Biochemist: The target is a thioesterase domain-containing protein from Mycobacteriaceae: MAHITTTVYLNEGEDHFFGFNTYAPARLHQAAHFDLELLHGAPADIVIPGALEIVFEQLNIARPQHSWALRYRLAGNRSLSVGDVVVLGETAWACAGVGWTPITADQLRAALPATR

The starting nanobody, numbered sequentially along its chain, is: QVQLVESGGGLVQPGGSLRLSCAASGSTFTIKTMGWYRQAPGEQRESVASMGRVVFVSYADSVKGRFTISRDNAKNTVALQMNSLKPEDTAVYYCHATARERGRFVDYWGQGTQVTVSS

Structure prediction before any mutation:
């Protein structure tokens, strides 16, 4: 069974709901890391939007069906929202007011904690 | 609004198979995840299988390897192939859909179809 390694980062900025902002202190917190399972492979232009759709849905409903979403809720995390970031494999996507905006590896790295 | 209608339930012997089908009508373009829940008498309704609009699926541990969910987006249908049925699979099976309407996620439910696994 094919899978996509997925990481969810929640934006800790007080104004994150205005979107991911490279000019304000954007501090991302890793809230989840899991594999999305696929029945079969499909082209990226279908899989990426579908993955973002299912991740957003599952992390915004009270009783999710996927185990990784249940663990996310049991950990006390808030719903995924505007300004948060989902990494699907090697590509990062910021949740916008409408849809998703790709962000670069450098933009993601700049938003992560400096304490390695 | 979305309406869901199930079919395919019935009585079957242990080890047998059944195929449930569910058709969605109404504002079907709002539907995101479709799937199946079940409820046995005196128990809480539990998720059995779910499928997003693309290839992403989830199964309850108790049905993995025996049940297969499938979806035909052109016909707005979801099906559940149930193989190697056991008496503990006896329940009312409900078609379920999650839709996004006016920025909120809402649930839609079918009326349910009885599955009975008995000798």
């Amino acid at each position: 069974m094919a899978h996509i390694t997925t990481t969810v980062y929640l934006n800790e900025g007080e104004d994150h709901f205005f979107g991911f902002n490279t000019y304000a202190p954007a501090r991302l917190h890793q809230a989840a890391h899991f594999d999305l399972e696929l029945l079969h492979g499909a082209p990226a232009d279908i899989v990426i939007p579908g993955a973002l759709e299912i991740v957003f849905e599952q992390l915004n409903i009270a009783r999710p069906q996927h185990s990784w979403a249940l663990r996310y809720r049991l950990a006390g995390n808030r719903s995924l929202s505007v300004g948060d970031v989902v990494v699907l494999g090697e590509t990062a996507w910021a949740c916008a007011g409408v849809g998703w905006t790709p962000i670069t590896a450098d933009q993601l790295r700049a938003a992560l904690p400096a304490t390695r | 609004q979305v309406q869901l209608v199930e079919s395919g339930g019935g009585l079957v012997q242990p080890g047998g198979s059944l195929r449930l089908s569910c058709a969605a009508s109404g504002s079907t373009f709002t539907i995101k995840t479709m799937g199946w829940y079940r409820q046995a008498p005196g128990e809480q309704r539990e998720s059995v299988a779910s499928m997003g609009r693309v290839v992403f699926v989830s199964y309850a541990d108790s049905v993995k390897g025996r049940f297969t969910i499938s979806r035909d987006n052109a016909k707005n249908t979801v099906a559940l192939q149930m193989n190697s049925l056991k008496p503990e699979d006896t329940a009312v099976y409900y078609c379920h859909a999650t839709a996004r309407e006016r920025g909120r996620f809402v649930d839609y439910w079918g009326q349910g179809t009885q599955v009975t696994v008995s000798s």

Structural biologist: All structures and binding effects here are predictions from modelled interfaces, not measurements.

Biochemist: The first trial is V to L at position 57 in the binder's CDR2, where valine rests against target L39. What happens?

Structural biologist: Computed binding goes down. Leucine touches target Q58 and makes a backbone hydrogen bond to H66. The binder moves, and its V54 replaces V55 in pairing with the backbone of target L39. The longer side chain may not fit the original arrangement.

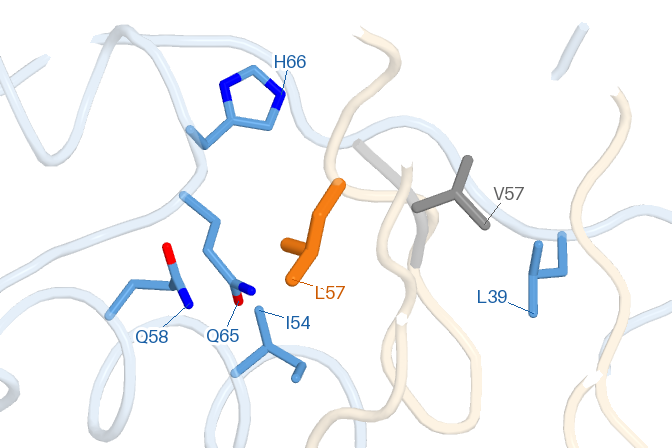
V to L at position 57, with target L39, Q58 and H66; the old side chain is gray, the new one orange and target residues blue. These views use one predicted model apiece and draw its polar contacts as dashes; the text follows the consensus of the predictions, so the two can differ.

Biochemist: What about T to R at position 98 in CDR3? Threonine hydrogen-bonds to target E57.

Structural biologist: That is predicted to impair binding severely, and the binder cannot be placed reliably. Arginine could complement glutamate's charge, but is probably too long here.

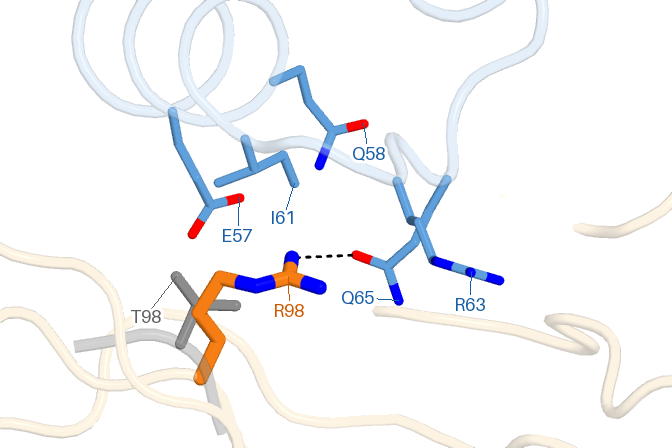
T to R at position 98, with target E57, Q58 and I61.

Biochemist: And K to R at position 32 in CDR1, where lysine forms a salt bridge with target E53?

Structural biologist: Computed binding goes up, so this becomes the baseline. Arginine lies against E53, though without the salt bridge in this model, and binder T33 gains a backbone hydrogen bond to target E57. The broad guanidinium group may cover this acidic helix face better.

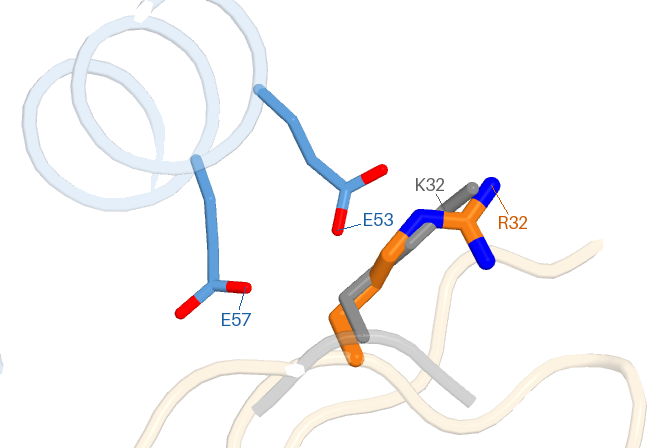
K to R at position 32, with target E53 and E57.

Biochemist: Next is F to I at position 56 in CDR2. The ring sits among target L36, L38, G50, A51 and I54.

Structural biologist: It is a poorer predicted binder. The binder repositions, with isoleucine meeting target L39 and pairing with the backbone of E37. It probably cannot fill the ring's hydrophobic pocket between strand and helix.

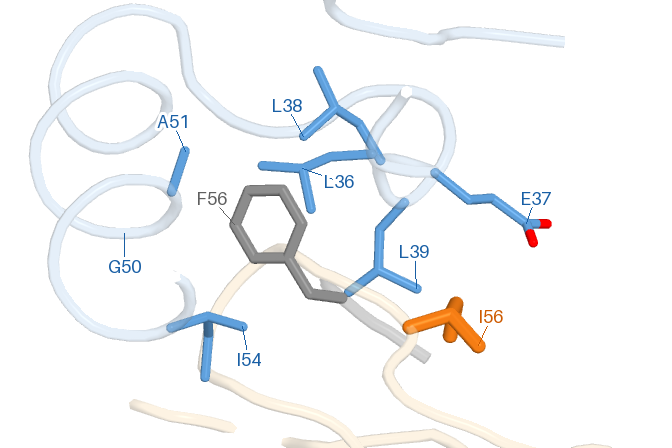
F to I at position 56, with target L36, E37, L38, L39 and I54.

Biochemist: How does S to N at position 50 fare? This CDR2 serine touches target Q65.

Structural biologist: The mutation is computed to be unfavorable. Asparagine still touches Q65, but binder T33 loses its backbone hydrogen bond to target E57. The larger amide gains no partner, though the contacts offer no clear explanation.

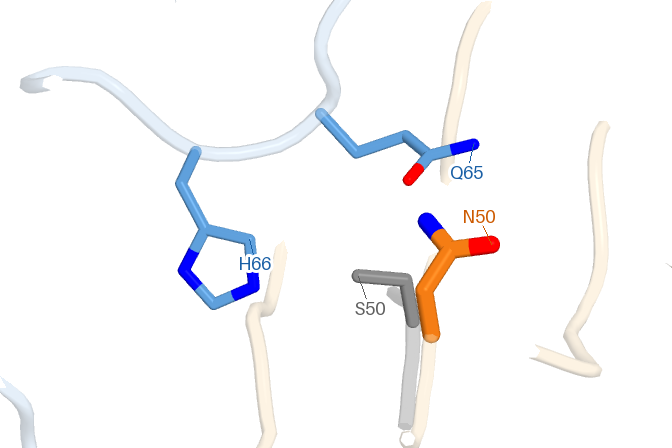
S to N at position 50, with target Q65 and H66.

Biochemist: Now V to L at position 57 returns, with R32 present. Valine still contacts target L39.

Structural biologist: Again computed binding falls. Leucine reaches target I54 and H66, the binder is displaced, and its S50 leaves target Q65. The recurrence suggests a problem of local fit.

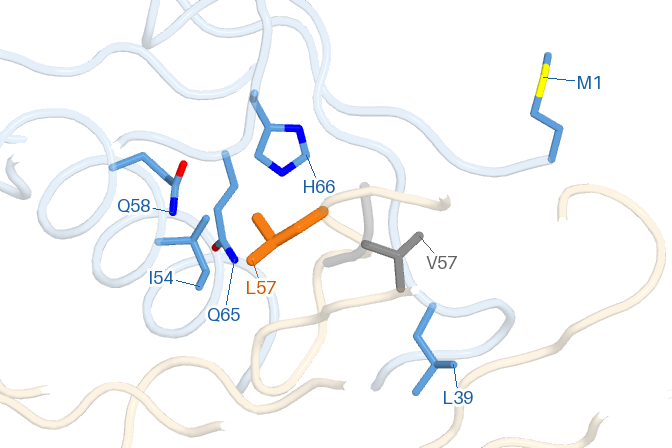
V to L at position 57, with target L39, I54, Q65 and H66.

Biochemist: And V to I at position 57, beside that same L39?

Structural biologist: That is predicted to be strongly deleterious. Isoleucine keeps the L39 contact, while binder V55 trades target H40 for L39 and A42. Extra bulk may disturb the loop, but these changes hardly explain so large a drop.

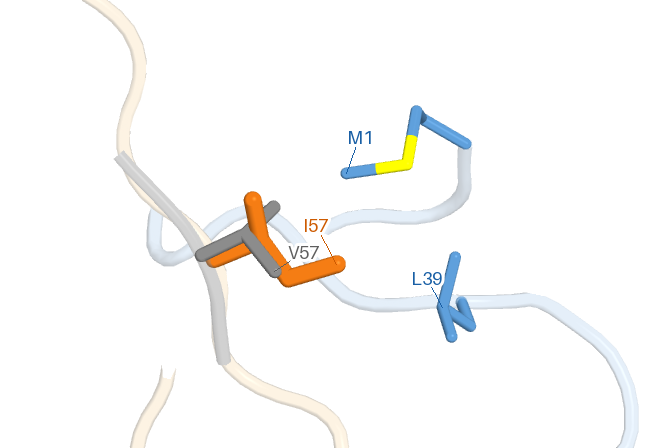
V to I at position 57, with target M1 and L39.

Biochemist: What of F to I at position 105 in CDR3? The ring lies across target F56, E57, N60 and I61.

Structural biologist: Computed binding drops sharply, and no dependable complex emerges. A compact, branched side chain probably cannot span that patch.

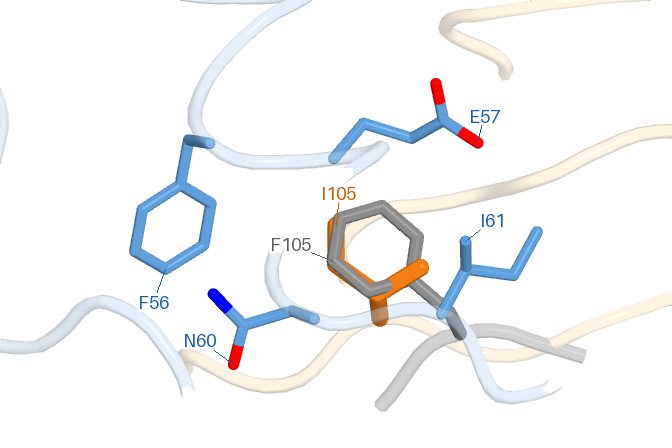
F to I at position 105, with target F56, E57, N60 and I61.

Biochemist: Then F to M at position 105, replacing the same ring contacts?

Structural biologist: It is a far poorer predicted binder, with its placement uncertain. Methionine is long and hydrophobic, but lacks the flat, rigid face that seems to matter.

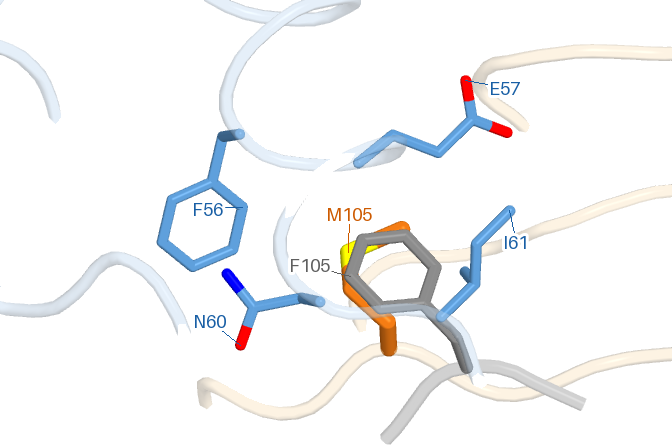
F to M at position 105, with target F56, E57, N60 and I61.

Biochemist: And F to V at position 105, on that patch?

Structural biologist: This is computed to be highly unfavorable, and the binder finds no convincing orientation. Valine presumably covers too little surface.

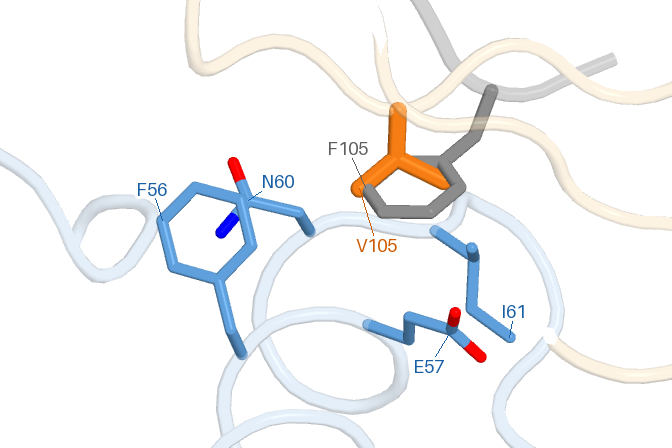
F to V at position 105, with target F56, E57, N60 and I61.

Biochemist: The next trial is V to G at position 55 in CDR2. Valine touches target L38 and H40 and pairs with the backbone of L39.

Structural biologist: The mutation is predicted to improve binding and joins R32 in the baseline. Glycine gives up the side-chain contacts but keeps the backbone bond. Binder V57 now touches target M1 and E37, and R32 forms a salt bridge with target E53. Glycine's flexibility may let the loop settle along the target's strand.

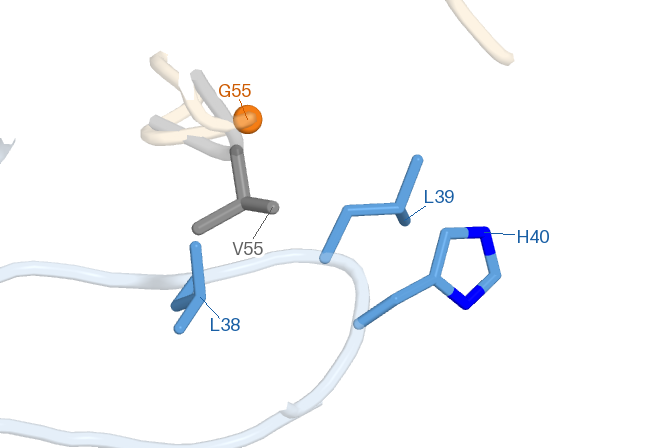
V to G at position 55, with target L38, L39 and H40.

Biochemist: What about R to G at position 100 in CDR3? Arginine only grazes target F56.

Structural biologist: Computed binding goes down steeply. Glycine makes no lasting contact. Binder R102 reaches target F56 and binder H96 hydrogen-bonds to target Q65, but binder R53 loses its salt bridge to target E53. The arginine may matter indirectly, by supporting the loop's shape.

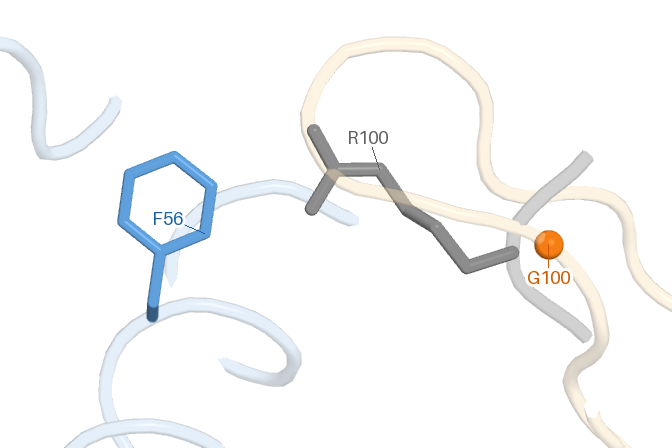
R to G at position 100, with target F56.

Biochemist: And S to L at position 58, a CDR2 residue against target H66?

Structural biologist: It is predicted to impair binding greatly. Leucine touches both target Q65 and H66, but binder S50 loses Q65 and T33 loses its backbone bond to target E57. A bulky hydrophobic group probably crowds this polar loop.

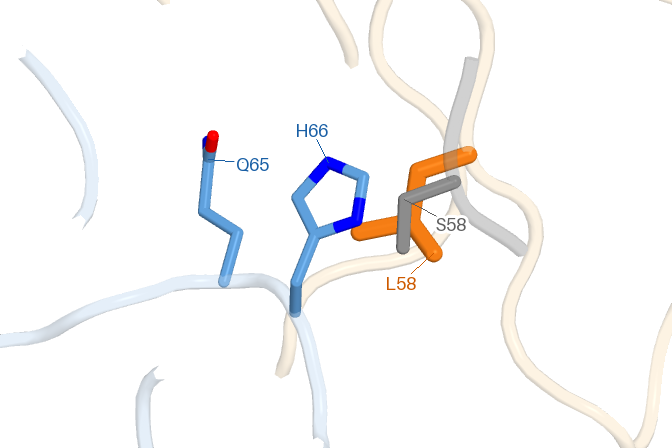
S to L at position 58, with target Q65 and H66.

Biochemist: Next comes F to D at position 56. The binder's ring contacts target I4, L36, L38, G50, A51 and I54.

Structural biologist: The result is a much poorer predicted binder, with no trustworthy placement. Burying a charge in that hydrophobic pocket would likely be costly.

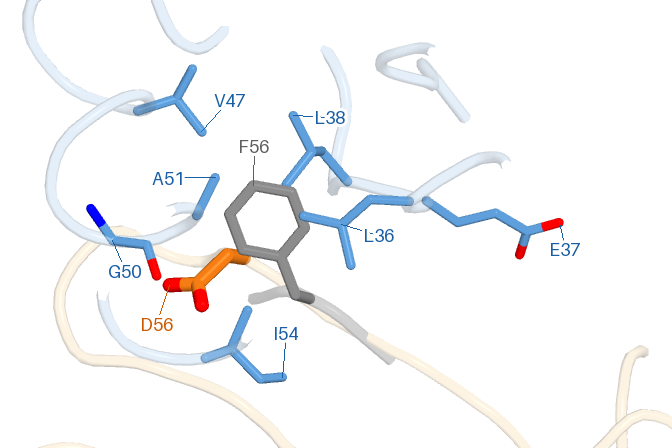
F to D at position 56, with target L36, L38, A51 and I54.

Biochemist: How about F to L at position 56, in the same pocket?

Structural biologist: That is computed to be unfavorable, though less so than aspartate. Leucine retains target L36, L38, A51 and I54 but misses I4 and G50. It seems to offer suitable chemistry with too little volume.

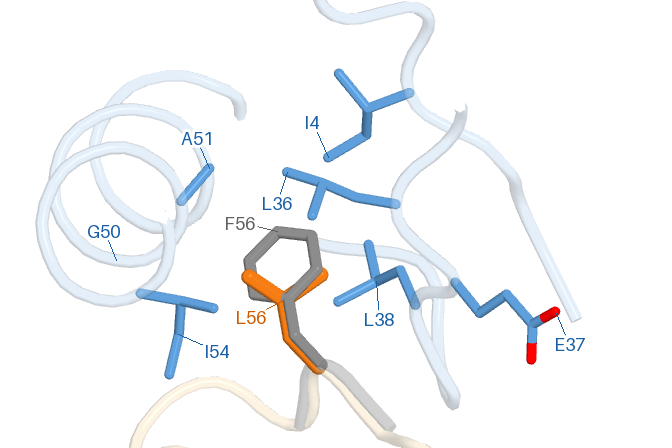
F to L at position 56, with target I4, L36, L38, G50, A51 and I54.

Biochemist: What does F to N at position 105 do? The ring still covers target F56, E57, N60 and I61.

Structural biologist: Computed binding plunges, leaving the complex's geometry unresolved. A small polar amide apparently cannot replace the ring's broad surface.

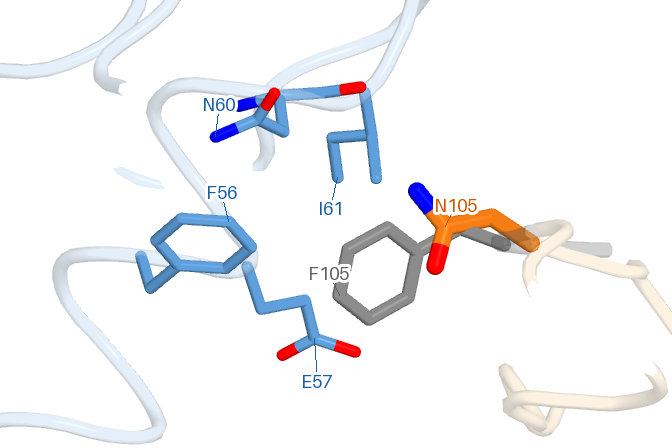
F to N at position 105, with target F56, E57, N60 and I61.

Biochemist: And F to L at position 105, against those same residues?

Structural biologist: It is predicted to be strongly deleterious. Leucine touches only target E57, and a hydrogen bond gained between binder T98 and E57 does not compensate. Hydrophobicity alone appears insufficient here.

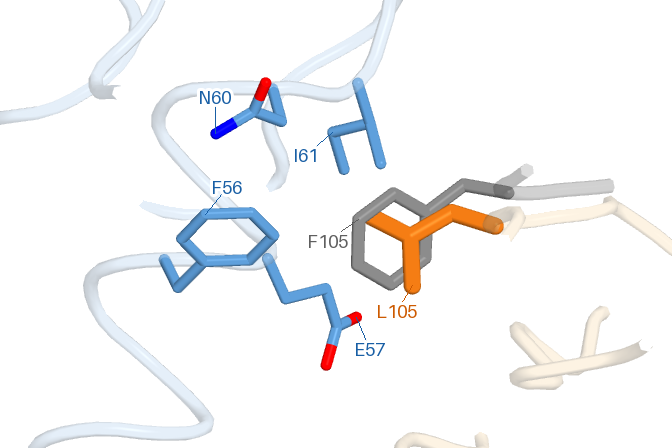
F to L at position 105, with target F56, E57, N60 and I61.

Biochemist: Which design is best overall?

Structural biologist: The one carrying K to R at position 32 and V to G at position 55. It is a far better predicted binder than the start, with a confidently modelled interface: QVQLVESGGGLVQPGGSLRLSCAASGSTFTIRTMGWYRQAPGEQRESVASMGRVGFVSYADSVKGRFTISRDNAKNTVALQMNSLKPEDTAVYYCHATARERGRFVDYWGQGTQVTVSS

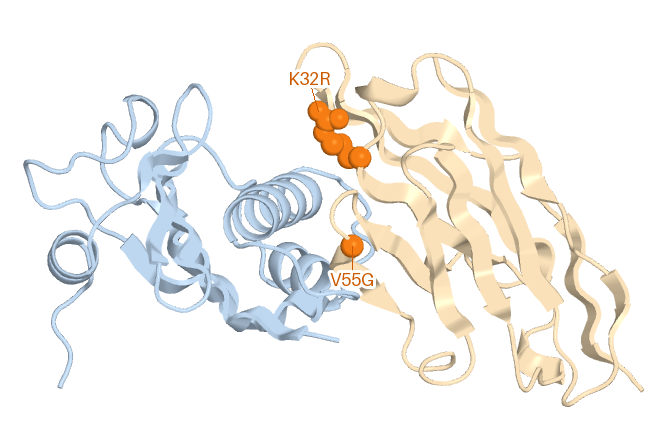
The whole final complex, with the target pale blue, the binder pale orange and the mutations at positions 32 and 55 marked by orange spheres.

Biochemist: So what does this target want from a binder?

Structural biologist: The predictions favor two aromatic anchors: binder F56 in the pocket around target L36, L38 and I54, and binder F105 across target F56, E57, N60 and I61. Every replacement tried lowers computed binding, although no other aromatic residue is tested.

They also favor positive charge from binder R32 and R53 facing target E53, and small polar T33 and T98 at target E57. Along the target's strand and adjoining loop, binder G55 and V57 pair with the backbones of L39 and E37. Binder Y37, S50 and S58 provide polar groups beside target Q65 and H66.

The predictions argue against extra bulk at binder positions 50, 57, 58 and 98, negative charge at 56, and glycine at 100, however little that arginine touches the target.